# Nanobody design against a Bacillales Nudix hydrolase domain-containing protein

The target is a Nudix hydrolase domain-containing protein from Bacillales.

Target sequence: MKEWFGSAAICINENKEVLMVKGSNSESWAIPSGGIEQGETPEECCIREVKEETGYDIVIEDSLFIKETEIKGYKVKTYYFKVKKTGESAGINDPDNIIVDAGWKSLRDIQNIQHAYLEDLEILEKFLK

Starting nanobody, numbered sequentially along the chain: QVQLQESGGGLVQPGGSLRLSCAASGSKSSNYIMGWYRQAPGKQRELVAAIISEGSTNYADSVKGRFTISRDNAKNTVYLQMNSLKPEDTAVYYCTAFHFQTREEYWGQGTQVTVSS

The predicted pose of the binder on its target:
Amino acid sequence: MKEWFGSAAICINENKEVLMVKGSNSESWAIPSGGIEQGETPEECCIREVKEETGYDIVIEDSLFIKETEIKGYKVKTYYFKVKKTGESAGINDPDNIIVDAGWKSLRDIQNIQHAYLEDLEILEKFLK
Amino acid sequence: QVQLQESGGGLVQPGGSLRLSCAASGSKSSNYIMGWYRQAPGKQRELVAAIISEGSTNYADSVKGRFTISRDNAKNTVYLQMNSLKPEDTAVYYCTAFHFQTREEYWGQGTQVTVSS
């Protein structure tokens, strides 16, 4: 099966809120993530996608796991990282023109919003409890 | 928001060739599965071919060896080269983009391909 590789960031602030993003045509929220580009490490991809989608600069704190799923005949492998923001957001600059909002979500919030990937809810609850 | 514009459809004799083009606006290729679906009258839509940014392709069995999907990353354009066309290939062909992160899916308006026998 042909493979696709991406990176995703779990970024939690000092108020125990996780950074999430929302697309223009969906009510669903997702964590900052995207595809690894040629010549890029998973860590570099993670940093780049958070910057593009949320405007935050981040540092990698920990490598967590690789999530595997199957989408449209591709094996989708996503590197999950725990990350920390290092300043204020410079605003969304999404090359895909899909991400229109970025926000901090509390434990209560993530239990009451729609998730693009439902399996991420359980993961995020662990970090916010 | 991604917008998709297909071109290249038309009428062709059996055994002929056509090349479909799909120009995508406002998209970065690394986050998408790009592809072509087709729908014949009275049939369900079916996947024809898919491609991701690193060039990996998937094909429906019915078109494998005859159709080739490709992309030009600089032009943000996806192509479907259709060779050895058969009457059974007659359909409306749709360009699609699936966004991995949000699970949002975008469709073009479709282009008619008619293979007359």
């Amino acid at each position: 099966m042909k493979e696709w590789f991406g990176s995703a960031a779990i970024c939690i602030n000092e108020n125990k809120e996780v950074l999430m993003v929302k697309g223009s045509n969906s009510e669903s929220w997702a964590i900052p993530s995207g595809g690894i580009e040629q010549g890029e490490t998973p860590e570099e991809c993670c940093i780049r996608e958070v910057k593009e989608e949320t405007g935050y600069d981040i540092v990698i704190e920990d490598s967590l796991f690789i999530k595997e799923t199957e989408i449209k005949g591709y094996k989708v492998k996503t590197y999950y990282f725990k990350v920390k923001k290092t300043g204020e957001s410079a605003g969304i600059n999404d090359p895909d023109n899909i991400i229109v909002d970025a926000g901090w979500k509390s434990l209560r919030d993530i239990q009451n919003i729609q998730h693009a990937y439902l399996e991420d809810l359980e993961i995020l609850e662990k970090f916010l409890k | 928001q991604v917008q998709l514009q297909e071109s290249g459809g038309g009428l062709v004799q059996p055994g002929g060739s056509l090349r479909l083009s799909c120009a995508a606006s406002g998209s970065k290729s690394s986050n998408y599965i790009m592809g072509w679906y087709r729908q014949a009258p009275g049939k369900q839509r079916e996947l024809v071919a898919a491609i991701i940014s690193e060039g990996s392709t998937n094909y429906a069995d019915s078109v494998k060896g005859r159709f080739t999907i490709s992309r030009d990353n600089a032009k943000n354009t996806v192509y479907l080269q259709m060779n050895s066309l058969k009457p059974e290939d007659t359909a409306v062909y749709y360009c699609t983009a699936f966004h991995f992160q949000t699970r949002e899916e975008y469709w073009g308006q479709g282009t008619q391909v008619t293979v007359s026998s």

All structures and binding outcomes described here are computed, not measured.

## 1. Asn31 in CDR1

What does tyrosine in place of the binder's Asn31 do?

Prediction: The variant is expected to bind worse than the starting sequence, which remains the working design. Asn31 hydrogen-bonds to the target's Asp96 and Gly35 backbone. Tyrosine instead lies against target Trp4, Gly34 and Gly35, while binder Arg103 gains a hydrogen bond to the target's Ala116 backbone. These gains apparently cannot repay the loss of the small amide's bonds.

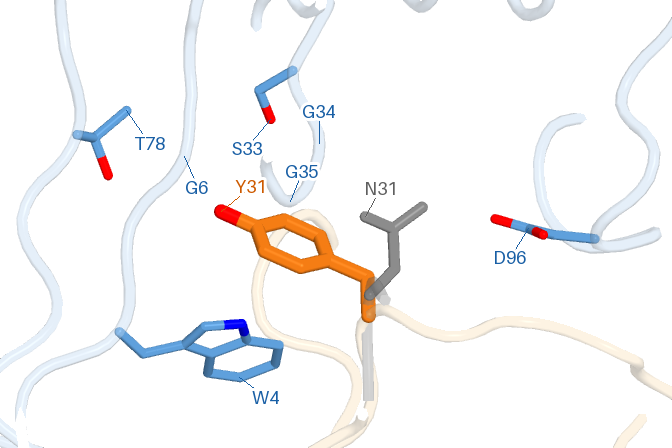
Tyrosine (orange) in place of binder Asn31 (gray), with target residues including Trp4, Gly35 and Asp96 in blue. The close-ups each come from a single predicted structure, whose polar contacts are dashed; the discussion ignores those that don't recur across predictions.

## 2. Ile33 in CDR1

How does glutamine in place of the binder's Ile33 fare?

Prediction: The modelled interface deteriorates sharply. Ile33 nestles against target Ile71, Lys72 and Tyr74. Glutamine adds a hydrogen bond to the Lys72 backbone but loses Ile71, and the bonds from binder Tyr37 to target Lys72 and binder Tyr106 to target Asn25 disappear. This largely hydrophobic patch seems to need a nonpolar partner.

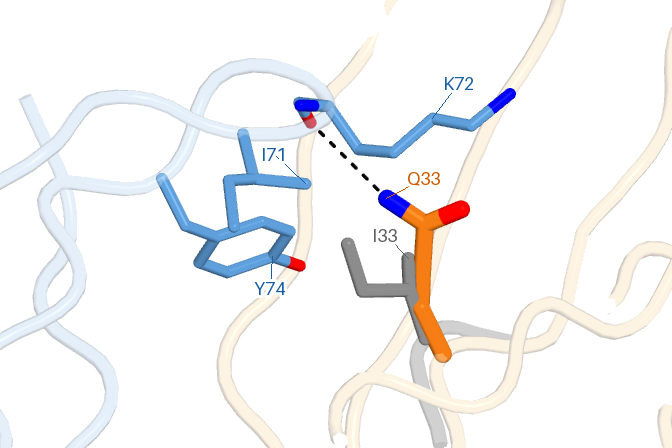
Glutamine in place of binder Ile33, beside target Ile71, Lys72 and Tyr74.

## 3. Arg103 in CDR3

What follows from phenylalanine in place of the binder's Arg103?

Prediction: Computed binding is greatly reduced. Arginine rests against target Ala116 and Tyr117, whereas phenylalanine keeps Tyr117 and trades Ala116 for Ile71. Binder Ile33 loses its own contact with Ile71, and binder Gln101 leaves target Ser33. The rigid ring may be competing for a surface the binder already covers.

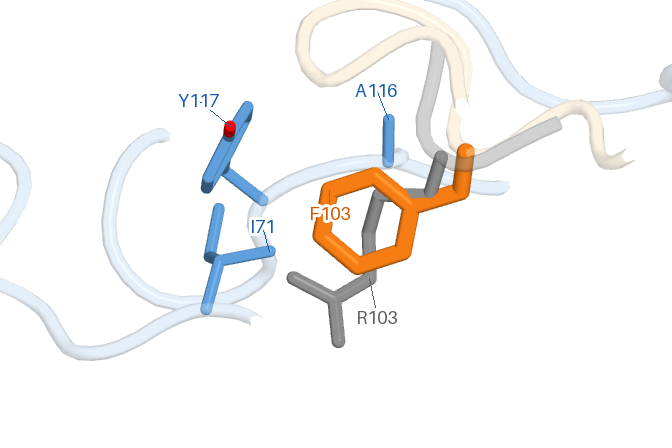
Phenylalanine in place of binder Arg103, with target Ile71, Ala116 and Tyr117.

## 4. Gln101 in CDR3

How does tyrosine in place of the binder's Gln101 compare with the working design?

Prediction: It comes out behind in the model. Glutamine touches target Ser33 and hydrogen-bonds to the target's Glu53 and Ile31 backbone. Tyrosine exchanges those bonds for one to target Trp4 and spreads over Trp4, Ser33, Gly34, Val76 and Thr78. Binder Arg103 and Glu104 gain contacts, while Tyr106 loses its bond to target Asn25. Despite the broader contact, the bulky ring may fit this loop position poorly.

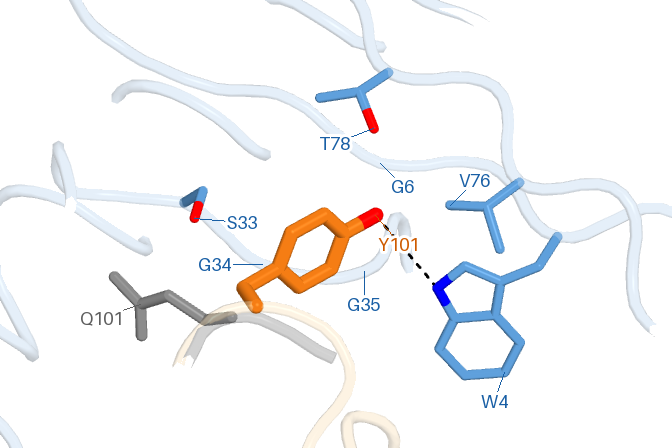
Tyrosine in place of binder Gln101, among target Trp4, Ser33, Gly34, Val76 and Thr78.

## 5. Phe100 in CDR3

What is the effect of glutamate in place of the binder's Phe100?

Prediction: Modelled binding is essentially unchanged, and the replacement is not kept. Phenylalanine contacts target Trp4, Ile71 and Val76, and its backbone hydrogen-bonds to target Tyr117. Glutamate loses Ile71, retains the rest and adds a side-chain bond to Tyr117. An aromatic ring appears dispensable here.

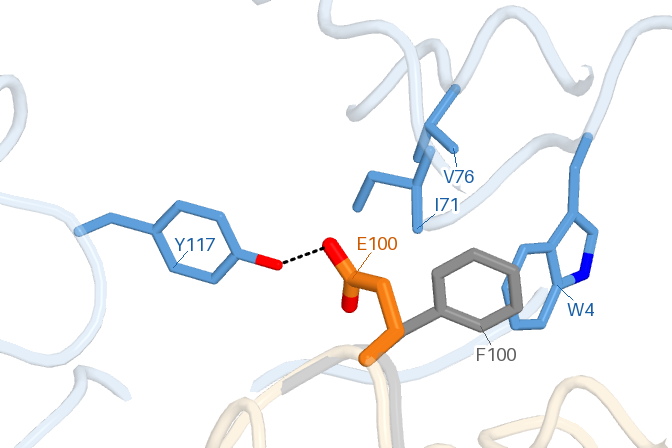
Glutamate in place of binder Phe100, with target Trp4, Ile71, Val76 and Tyr117.

## 6. Tyr106 in CDR3

What happens with phenylalanine in place of the binder's Tyr106?

Prediction: The variant comes out about level in the model, so tyrosine stays. Removing the hydroxyl eliminates a hydrogen bond to target Asn25, but the ring still leans on target Ile98, which binder Glu104 now also reaches. The hydroxyl seems to contribute little.

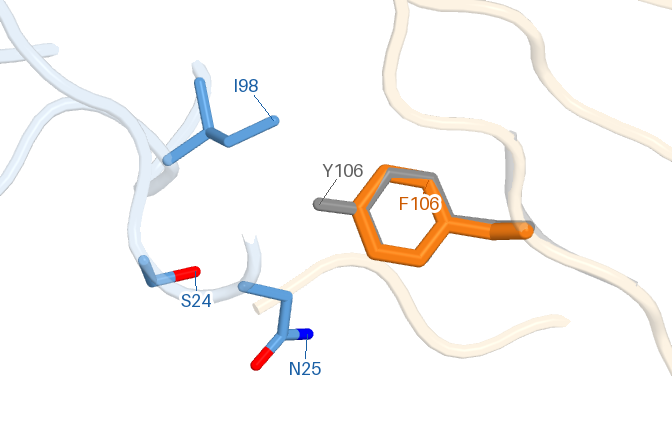
Phenylalanine in place of binder Tyr106, near target Ser24, Asn25 and Ile98.

## 7. Gln101 in CDR3

How does glycine in place of the binder's Gln101 fare?

Prediction: The modelled interface improves, and Gly101 enters the working design. Glutamine's hydrogen bonds to the target's Glu53 and Ile31 backbone vanish, and glycine only grazes target Ala30, Ser33, Ala116 and Tyr117. The contacts alone do not explain the gain. Since tyrosine does worse here, the position may be crowded, or glycine may let the loop bend more comfortably.

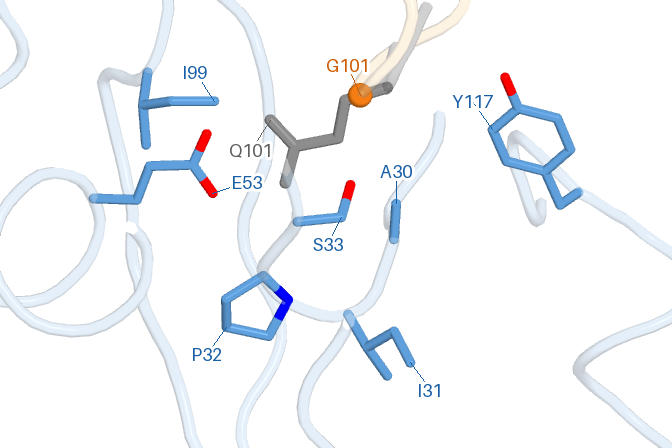
Glycine in place of binder Gln101, with target Ala30, Ile31, Ser33, Glu53 and Tyr117.

## 8. Phe100 in CDR3

What does valine in place of the binder's Phe100 do?

Prediction: This variant is expected to bind better, so Val100 joins Gly101 in the working design. Valine keeps the contact with target Trp4 and the backbone bond to target Tyr117, giving up Ile71 and Val76. The earlier glutamate preserves those same Trp4 and Tyr117 interactions, suggesting that they are the ones that matter. A compact, uncharged side chain may supply them at less cost, though no new contact at this position accounts for the improvement.

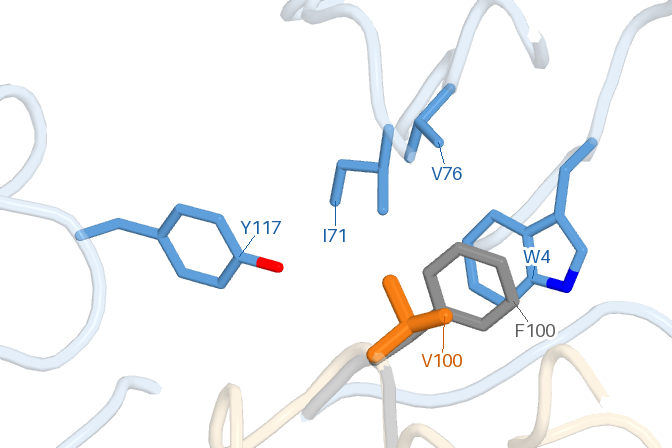
Valine in place of binder Phe100, with target Trp4, Ile71, Val76 and Tyr117.

## 9. Asn58 in CDR2

What follows from valine in place of the binder's Asn58?

Prediction: The variant falls far behind in the model. In the working design, Asn58 now hydrogen-bonds to the backbone of target Lys72 and Gly73 while resting against Gly73 and Tyr74. Valine touches target Lys2 and Tyr74, but its side chain cannot form those bonds, a likely cause of the decline. Binder Ser29, Ser30 and Ile33 also lose contacts. Binder Lys28 gains salt bridges to target Glu37 and Glu49 but approaches the similarly charged Arg48.

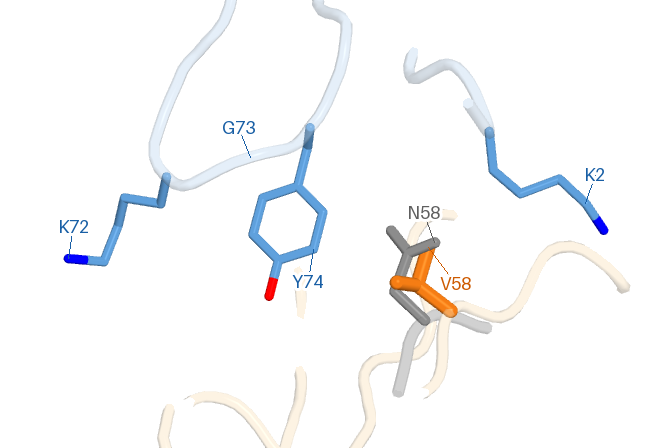
Valine in place of binder Asn58, beside target Lys2, Lys72, Gly73 and Tyr74.

## 10. Ser30 in CDR1

What is the effect of tryptophan in place of the binder's Ser30?

Prediction: Computed binding hardly moves, and serine is retained. Both residues bond to target Trp4 through their backbone. Tryptophan gives up serine's hydrogen bond and contact with target Gly35 to lie along Ile36, Glu37 and Gln38. Binder Lys28 reaches target Pro95, while binder Ser29 loses its bond to target Asp96. Gains and losses seem to cancel.

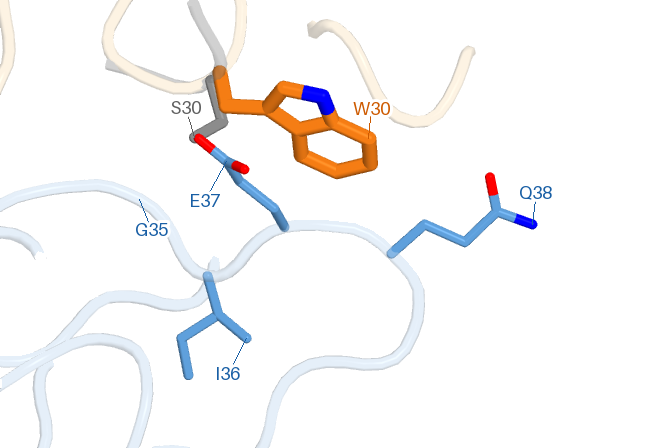
Tryptophan in place of binder Ser30, alongside target Gly35, Ile36, Glu37 and Gln38.

## 11. Ile52 in CDR2

What happens with threonine in place of the binder's Ile52?

Prediction: Modelled binding is reduced. Both side chains meet target Trp4 and Tyr74, but the smaller, more polar threonine probably covers these rings less well. The backbone bonds from binder Ser30 to Trp4 and binder Ile51 to Tyr74 are lost, as is binder Ile33's contact with target Ile71. New interactions from binder Asn31 and Thr57 do not appear to compensate.

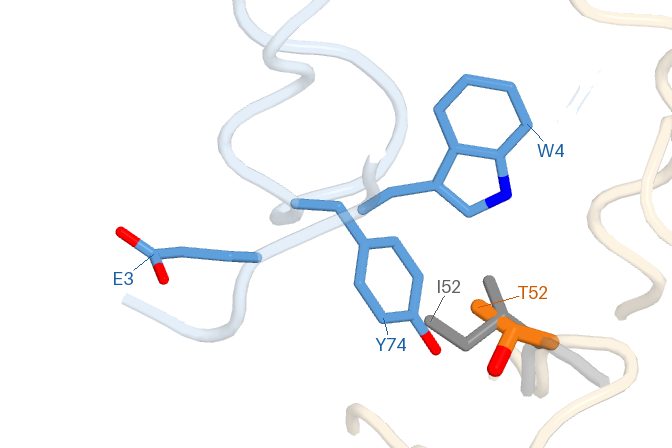
Threonine in place of binder Ile52, with target Glu3, Trp4 and Tyr74.

## 12. Asn58 in CDR2

How does lysine in place of the binder's Asn58 compare with the working design?

Prediction: It is expected to bind worse. Lysine stays against target Gly73 and Tyr74 but lacks asparagine's bonds to the target backbone. Binder Leu47 leaves target Lys72 and binder Ile51 loses its bond to Tyr74, although binder Lys28 gains a backbone bond to target Asp96. Polarity alone seems insufficient without the short amide's geometry.

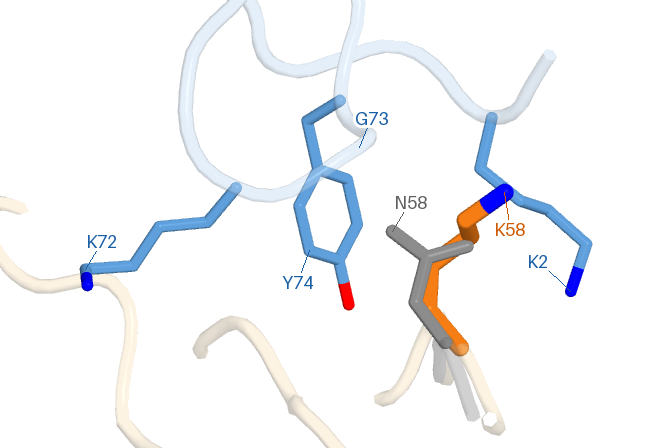
Lysine in place of binder Asn58, near target Lys2, Lys72, Gly73 and Tyr74.

## 13. Asn58 in CDR2

What does isoleucine in place of the binder's Asn58 do?

Prediction: The modelled interface deteriorates greatly. Of asparagine's contacts, only target Tyr74 remains. Binder Ile33 shifts from target Ile71 and Lys72 to Trp4, and binder Tyr37 loses its bond to Lys72, while binder Ile52 and Glu105 add contacts. Valine, lysine and isoleucine all forfeit the bonds to the target backbone, and the branched hydrophobic residues seem to suit this site least.

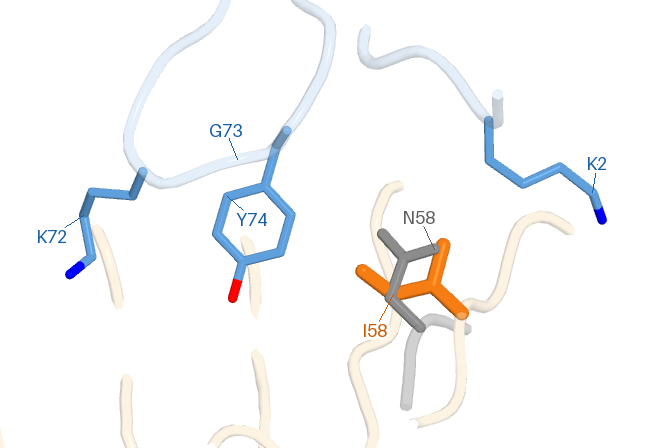
Isoleucine in place of binder Asn58, with target Lys2, Lys72, Gly73 and Tyr74.

## 14. Thr102 in CDR3

How does lysine in place of the binder's Thr102 fare?

Prediction: There is no clear change in computed binding, so threonine stays. Threonine only brushes the target. Lysine reaches target Val21, Ile98 and Ile99, hydrogen-bonds to Ser33 and forms a salt bridge with Glu53. Meanwhile binder Ser29 and Ser30 lose hydrogen bonds, and binder Lys28 picks up both attractive and repulsive charge pairings. Those losses, plus the cost of stripping water from lysine, may offset the gains.

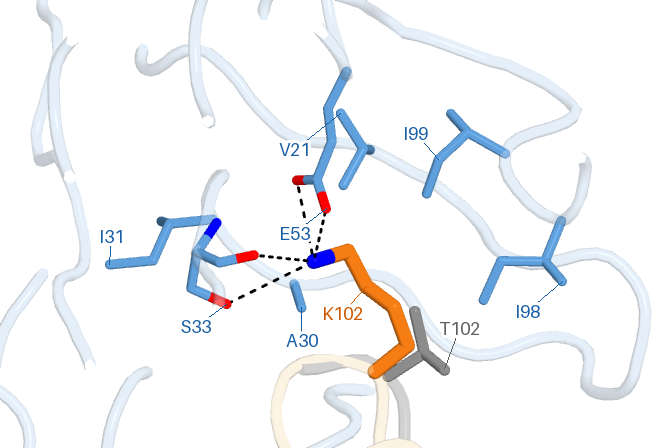
Lysine in place of binder Thr102, among target Val21, Ser33, Glu53, Ile98 and Ile99.

## 15. Ile33 in CDR1

What follows from arginine in place of the binder's Ile33?

Prediction: The variant is expected to bind far worse. It cannot be placed reliably on the target, so arginine's contacts are unknown. As with glutamine, a longer polar side chain probably suits the surface of target Ile71, Lys72 and Tyr74 less well than isoleucine does, and Lys72 may also repel the positive charge.

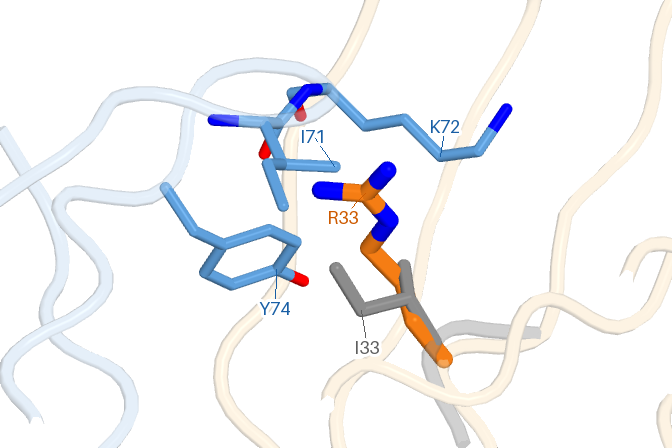
Arginine in place of binder Ile33, overlaid on the working design's pose beside target Ile71, Lys72 and Tyr74.

## 16. Glu104 in CDR3

What is the effect of alanine in place of the binder's Glu104?

Prediction: The two designs are roughly tied in the model, and glutamate is kept. Glutamate contacts target Gly23, Asn25, Ser26 and Ile98 and hydrogen-bonds to the backbone of Asn25 and Ser26. Alanine simply touches Asn25 and Ile98. New bonds from binder Glu105 to Asn25 and binder Tyr106 to target Ser24 may make up the difference.

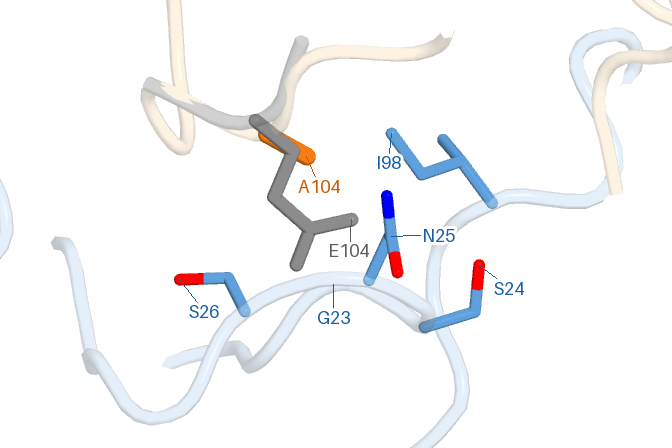
Alanine in place of binder Glu104, with target Gly23, Ser24, Asn25, Ser26 and Ile98.

## The resulting design and the target's preferences

The best design carries valine in place of Phe100 and glycine in place of Gln101, and is predicted to bind far better than the starting nanobody.

Final sequence: QVQLQESGGGLVQPGGSLRLSCAASGSKSSNYIMGWYRQAPGKQRELVAAIISEGSTNYADSVKGRFTISRDNAKNTVYLQMNSLKPEDTAVYYCTAFHVGTREEYWGQGTQVTVSS

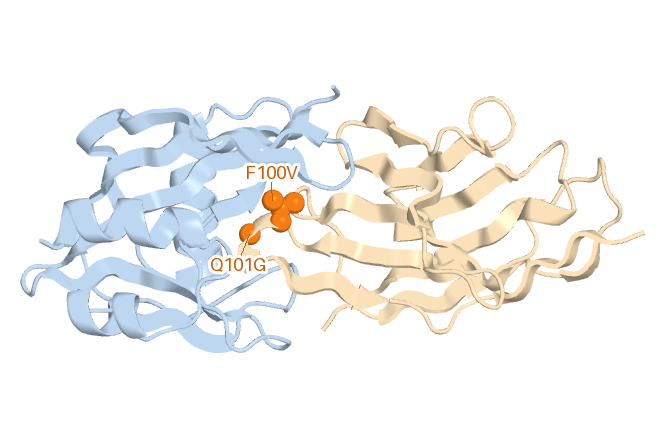
The whole final complex, with the target pale blue, the binder pale orange and the side chains that differ from the start as orange spheres.

The modelled interface relies on the target's Trp4 and its stretch from Ile71 to Tyr74. There the predictions favor hydrophobic isoleucines at binder positions 33 and 52, and asparagine at 58 to bond with the target backbone. They also favor binder Asn31 bridging target Gly35 and Asp96, and binder Arg103 lying along target Ala116 and Tyr117. Small residues do best at binder positions 100 and 101: valine against target Trp4, followed by glycine.

Binder positions 30, 102, 104 and 106 each tolerate the replacement tried, without predicted gain. The predictions argue against polar residues at 33 and 52, giving up the amide at 58, and aromatic rings at 31, 101 and 103, even where they add contacts.